A minibinder against the strands of a bacterial lipocalin-like domain

An arginine, long and positively charged, stands among the valines, threonines and aromatic side chains of the site considered here. The target was a lipocalin/cytosolic fatty-acid binding domain-containing protein from a Gammaproteobacteria bacterium, and the starting design was an 89-residue minibinder. All structures and changes in binding described here were predicted by computation, and none was measured.

Target sequence: MTNLRGTWYAVGVSGDTQAGQMDETVRCKIVVSSTGAIPATGSSCYVRDYTGLSTKSIPSGSLSVSSACAVTGSLRMCQSGTCDTFRVQHAQMAKDYFTFTLVGYYLSDPDVVAFLDVVKQ

Starting binder sequence: MLLKFDDEDFLLFILERLLEQVLELADEMSSEAAVRAMERRALDIVDVLASSYVKGMDDPDEKRRFKREEKRDFLEKFRREFRRRKRRR

Here is the predicted structure of the unmutated complex.
């Protein structure tokens, strides 16, 4: 285990790089257990695109941090009964263990990416 | 990450939507320290987006001025709106 236990707030942008647009904004609340696992409840993201605001639940996943301050893992995200896995591609924890940056992508469409900044509650 | 920010109007549009998300998140936070940390993180995102837009410019002074002004404007709007929301609570 690592220093990721707790509640984290994230904000950033996402979009389909094949279309050349990062046209979504995102905010999230992410709860991480003492093992690094994401509990079934408590975590979600709100995504704003041109059609409006939508909510993705995060029923599972895991995050961990290495001694080199790299954050790795994945989040299972579901919307309207359709689920996908968001994979952390690159993430770097600050030495105070209160913030990290994150770039990730969705397994079902790796051209859909997100850039998030994350702060511990 | 491929960003399409060669259009200033699109950049300003996405920054306004980012401001909304940051304000909603800050309203959920329980401490001033967490809000200040989120404020700094949001400015990092603004810097990344503005940097993608200005990379087509030739003049390094113009690039620096644009990025500085966008971050200042974002921060000013955030603080004004956050104070307004706290008064109404």

That arginine, target R27, faced binder helix 1, which also lay against target Y9, V11, G12, D23, T25 and R48. Binder helix 2 covered target T99, F115, D117 and V119. Each variant was built on, and compared with, the best design so far, called the reference. All mutations were in the binder.

A37->W appeared to impair predicted binding severely. In helix 2, the alanine had rested against target V119, whereas the tryptophan variant could not be placed reliably on the target. The broad, rigid indole may have been hard to accommodate, though there were no new contacts to inspect.

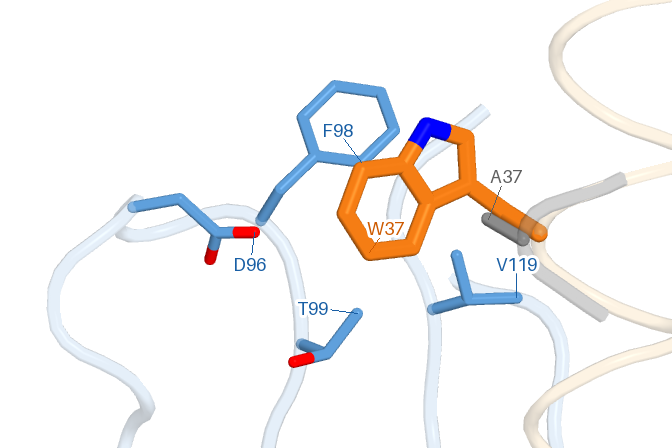
A37->W near target D96, F98, T99 and V119, with the old side chain in gray, the new one in orange and target residues in blue. Throughout, dashed lines are the polar contacts of just the one model drawn; the description keeps to bonds found in a majority of the models.

E24->A was predicted to bind about as well as the reference, which stayed unchanged. Both glutamate and alanine lay against target R27 from helix 1. The glutamate had formed no salt bridge with it, which may explain why its charge was dispensable.

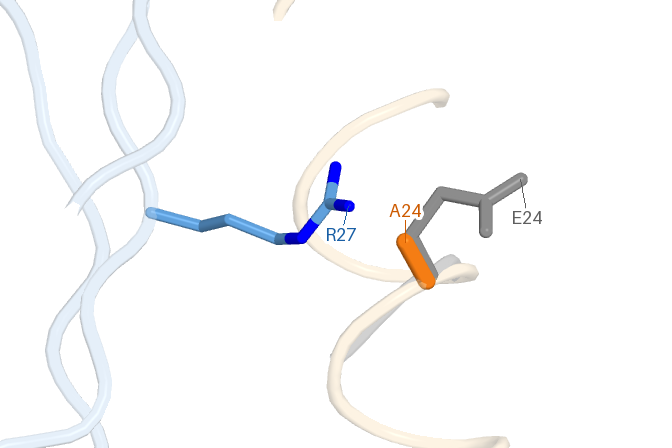
E24->A beside target R27.

L2->N, R41->S and I45->Q were evaluated together, and the prediction was unfavorable. Loop position 2 lost a glancing contact with target G20 and M22. In helix 2, R41 had spanned target T99, D117 and V119, while serine reached only D117. Glutamine at 45 gave up the isoleucine's contact with target V11 but hydrogen-bonded to D117 and the F115 backbone. The shortened arginine was a plausible cause, although the three effects could not be separated.

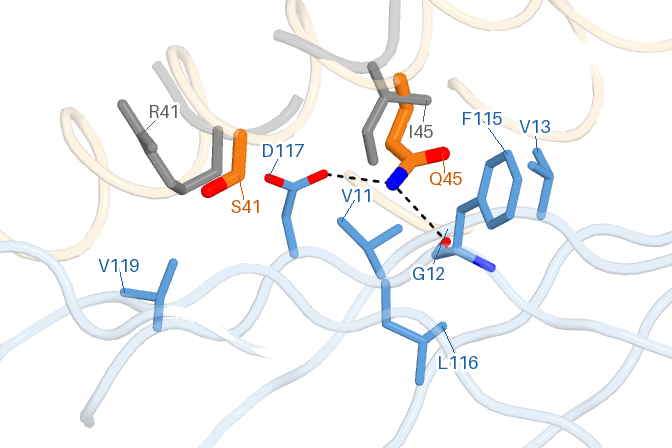
I45->Q and R41->S with target V11, G12, F115, D117 and V119.

With K4->Y, Q21->V and I45->L, predicted binding was greatly diminished, and no dependable complex emerged. Loop residue K4 had touched the target's Q21, and I45 had met target V11, F115 and D117. The binder's own Q21, in helix 1, had hydrogen-bonded to target T25 and R27 and to the backbone of T25 and Y46. Valine can make none of those side-chain bonds, but it was only one of three changes.

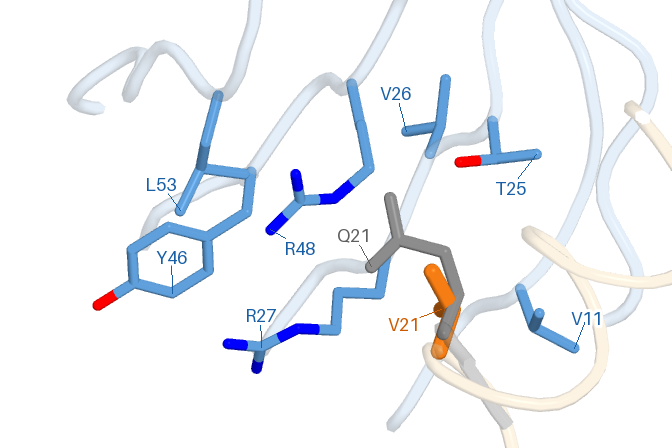
Binder Q21->V among target T25, V26, R27 and Y46.

Engineered into the reference, L3->F and Q21->V sharply loosened predicted binding, again leaving the binder's position uncertain. Loop residue L3 had only grazed target G20. The mutation shared with the previous variant made the lost glutamine hydrogen bonds the likelier explanation, though Q21->V was never tested alone.

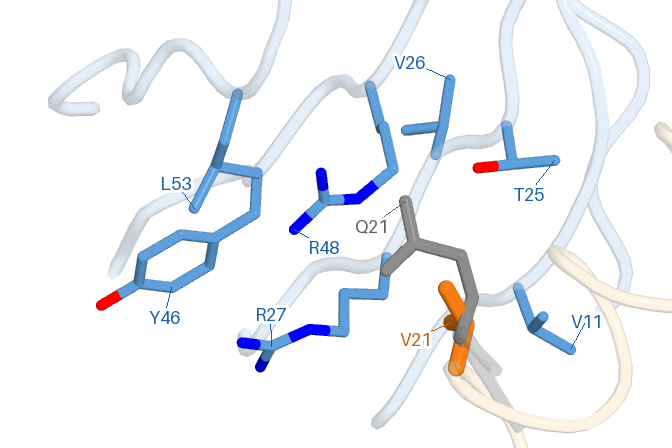
Binder Q21->V with target T25, R27, Y46 and R48.

L25->Y, E28->H and A37->G together appeared to weaken predicted binding greatly, with no trustworthy arrangement of the two chains. In helix 1, L25 had sat against target Y9, V11 and R27, and E28 had brushed Y9 and K29. A37 had touched target V119. Tyrosine might have crowded the strands, or glycine might have destabilized helix 2, but neither could be singled out.

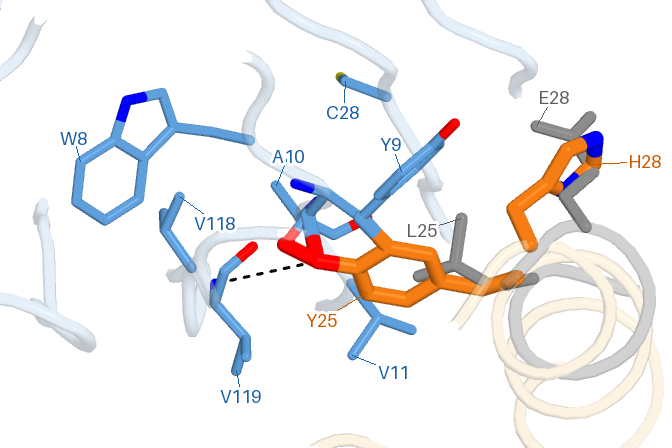
L25->Y and E28->H near target Y9, A10, V11 and C28.

The V22->H variant was a far weaker predicted binder than the reference. The helix 1 valine had met target V11, one small hydrophobic side chain against another, and with histidine no reliable complex formed in the model. A larger, polar ring probably suited that spot poorly.

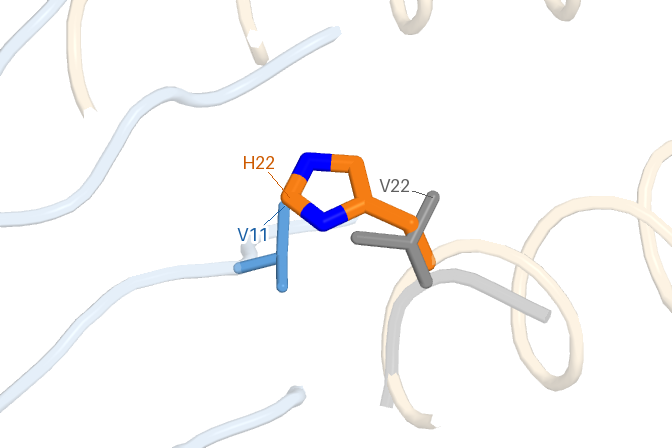
V22->H opposite target V11.

M29->K was evaluated next, and the predicted effect was strongly unfavorable. From the loop after helix 1, methionine had leaned on target Y9, while the lysine variant had no well-defined placement. The two side chains are similarly long and flexible, so I suspect the cost came from putting a charge in a nonpolar contact.

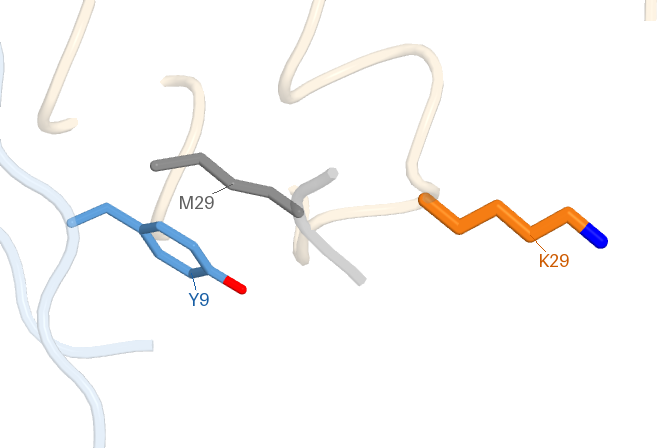
M29->K beside target Y9, with the variant laid onto the earlier design's pose.

On examining L25->W, we found predicted binding much diminished. Tryptophan kept the leucine's contacts with target Y9, V11 and R27, extended to C28, K29 and Y46, and hydrogen-bonded to the backbone of A10 and C28. However, binder Q21 lost touch with target V26. The ring may have disturbed the seating of helix 1, and its extra contacts evidently did not compensate.

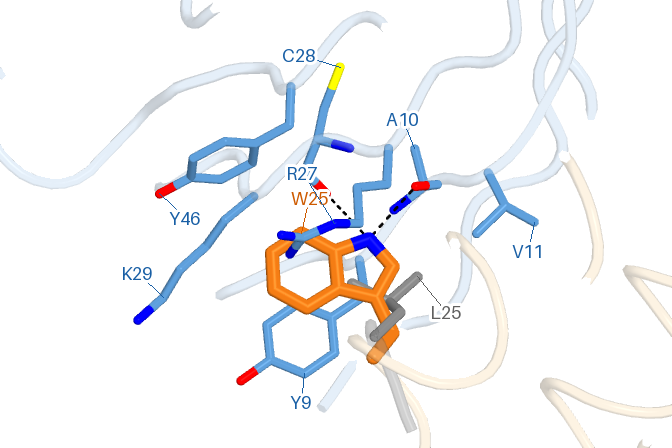
L25->W among target Y9, A10, V11, R27, C28, K29 and Y46.

Introduced into the reference, L18->F loosened predicted binding. The helix 1 leucine had lain over target G12, and phenylalanine also reached V11. Binder I45 meanwhile shifted from V11 to G12, suggesting that the ring rearranged its neighbors more than it filled empty space.

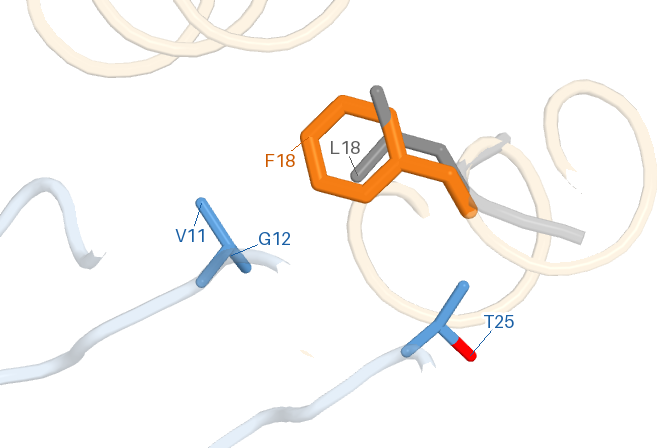
L18->F with target V11, G12 and T25.

A37->R appeared to improve predicted binding, and this variant became the reference. Arginine kept the alanine's contact with target V119 and added F98, while binder F10 picked up the target's Q21. Since tryptophan had fared so badly here, size alone was no explanation. A slender, flexible side chain could presumably reach the aromatic ring where a rigid one could not fit.

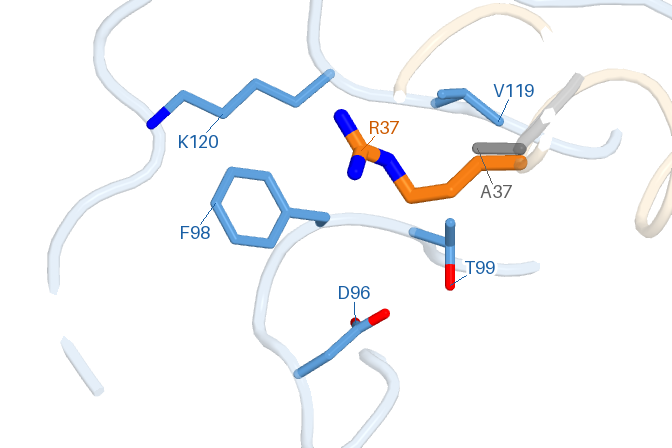
A37->R with target D96, F98, T99, V119 and K120.

The variant carrying R17->S, L49->V and A50->L was a stronger predicted binder, and all three mutations were carried forward. In helix 1, R17 had hydrogen-bonded to the target D49 backbone but sat close to the like charge of target R48. Serine gave up both and hydrogen-bonded to T25, while binder F13 gained contacts with target D49 and Y50. In helix 2, position 49 drew back from target V13, and position 50 had no lasting contact before or after. Relief of charge repulsion was a reasonable but unisolated explanation, and the gain came despite binder L18 and V22 losing their contacts.

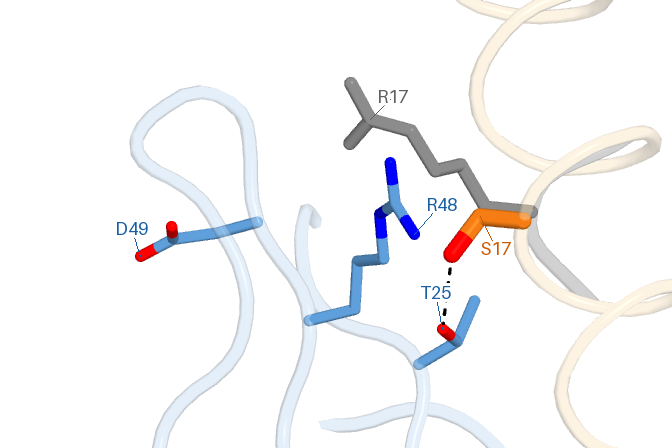
R17->S near target T25, R48 and D49.

D6->M was evaluated, and the prediction was neutral, so it was not kept. Neither side chain at this loop position held a contact with the target, consistent with the indifference to losing a charge.

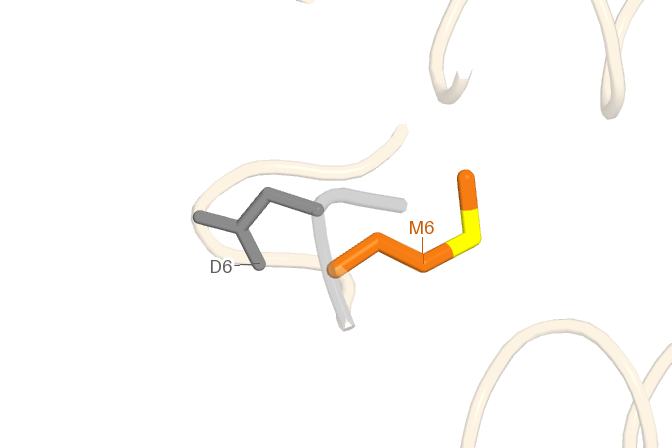
D6->M, with no target residue close enough to be drawn.

With M1->L and L25->A, predicted binding was enhanced, giving a new reference. M1 had by then lost steady contact with the target, and leucine at this loop position touched target M22. Alanine at 25 kept target Y9 and R27 but released V11, while binder L18 and V22 recovered their contacts with G12 and V11. A smaller residue may have let helix 1 settle closer, in keeping with the tryptophan result, although M1->L could have shared the credit.

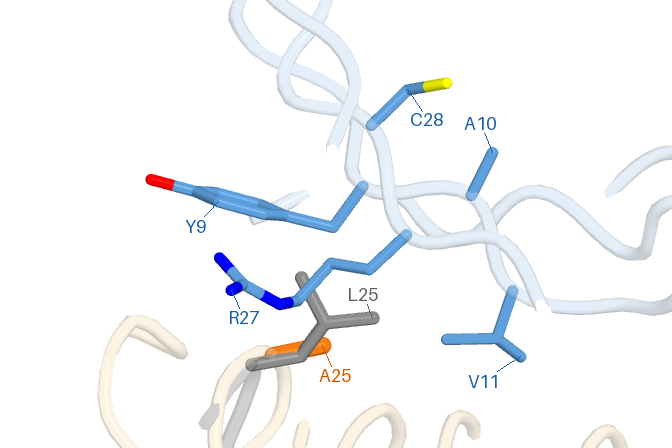
L25->A with target Y9, A10, V11, R27 and C28.

Engineered together, F13->W and I45->Q roughly preserved predicted binding and were not retained. In helix 1, tryptophan met the same target D49 and Y50 as phenylalanine had. Glutamine at 45 traded the isoleucine's nonpolar contact with target F115 for hydrogen bonds to its backbone and to D117, and also touched V11. The new bonds may merely have repaid the cost of burying an amide.

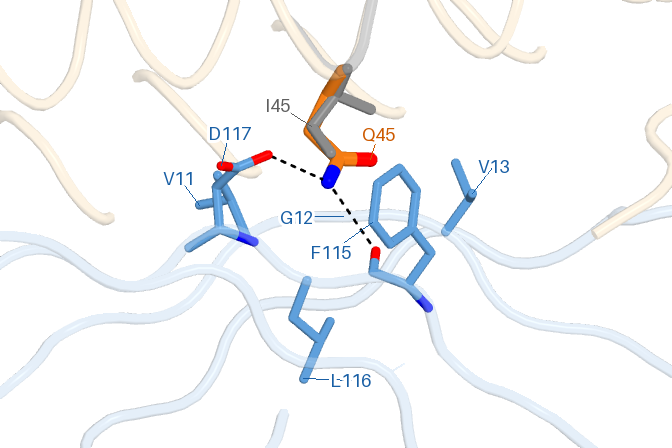
I45->Q among target V11, G12, F115 and D117.

F5->N appeared to have essentially no effect on predicted binding, and the reference stood. Neither the aromatic ring nor the small amide engaged the target consistently from this loop position.

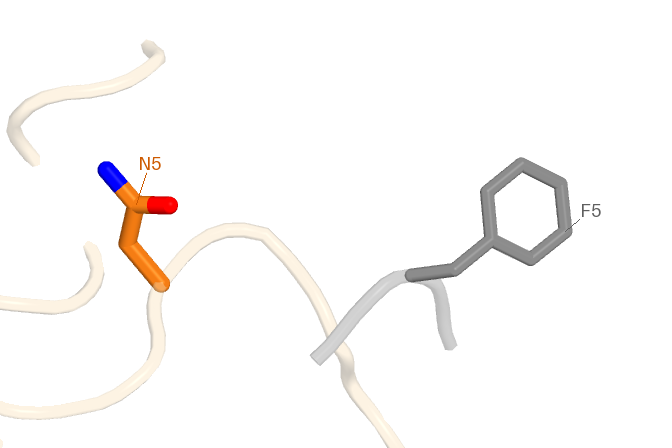
F5->N, with the old binder laid onto the new pose and no target residue close enough to be drawn.

The A25->E variant was a far weaker predicted binder than the reference. Glutamate kept the contacts with target Y9 and R27 and, like tryptophan, hydrogen-bonded to the A10 and C28 backbone. Again binder Q21 lost target V26, and this time L18 also lost G12. The longer side chain probably unsettled helix 1, perhaps with an added penalty for burying a charge that formed no salt bridge with R27.

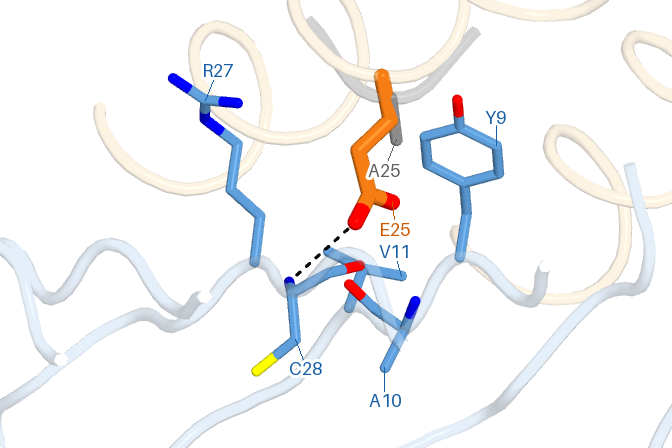
A25->E with target Y9, A10, V11, R27 and C28.

I14->L and I45->Q were evaluated as a pair, and the prediction was neutral, leaving the reference in place. In helix 1, leucine kept the isoleucine's contact with target D23 but lost T25. Glutamine at 45 again stopped resting on target F115 and hydrogen-bonded to D117 and the F115 backbone, now also to the V13 backbone. It seemed tolerable, though it was never tried alone.

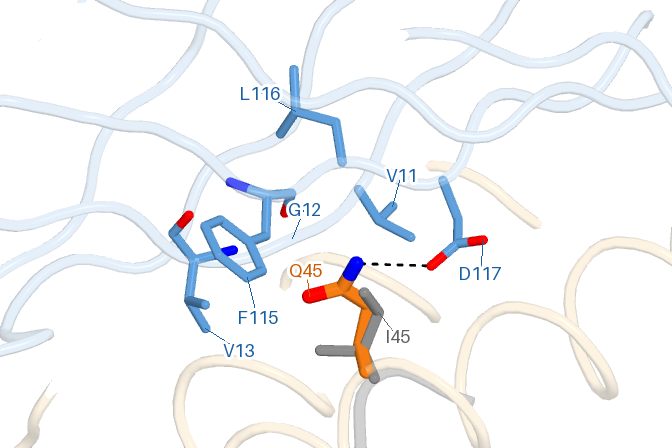
I45->Q with target V11, G12, V13, F115 and D117.

The best design overall carried M1->L, R17->S, L25->A, A37->R, L49->V and A50->L. It was predicted to bind far better than the start, with a confidently modelled interface.

Final binder sequence: LLLKFDDEDFLLFILESLLEQVLEAADEMSSEAAVRRMERRALDIVDVVLSSYVKGMDDPDEKRRFKREEKRDFLEKFRREFRRRKRRR

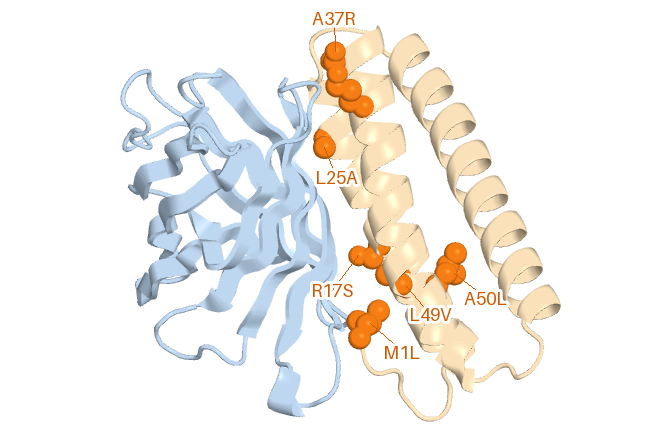
The whole final complex, with the target in pale blue, the binder in pale orange and side chains that differ from the start as orange spheres.

For this target, the predictions favor a closely seated helix 1. That meant a glutamine at binder position 21 to hydrogen-bond with target R27 and the T25 and Y46 backbone, modest hydrophobic residues at 18 and 22 over target G12 and V11, and methionine at 29 against target Y9. Alanine at 25 and serine at 17 belonged to favored combinations, as did leucine at 1, and an aromatic residue at 13 covered target D49 and Y50.

On helix 2, they favor a long, flexible arginine at 37 reaching target F98. The final model also retained R41 in a salt bridge with target D117, M38 against target Y9, V11 and V119, and I45 and V48 on target F115. Binder positions 5, 6 and 24 tolerated the substitutions tried.

The predictions argue against bulk or an acid at 25, phenylalanine at 18, histidine at 22, lysine at 29 and tryptophan at 37. More tentatively, they discourage removing the Q21 amide, shortening R41 or placing a positive charge beside target R48. Added contacts and hydrogen bonds were a poor guide to predicted binding when they came at the expense of the neighbors' fit.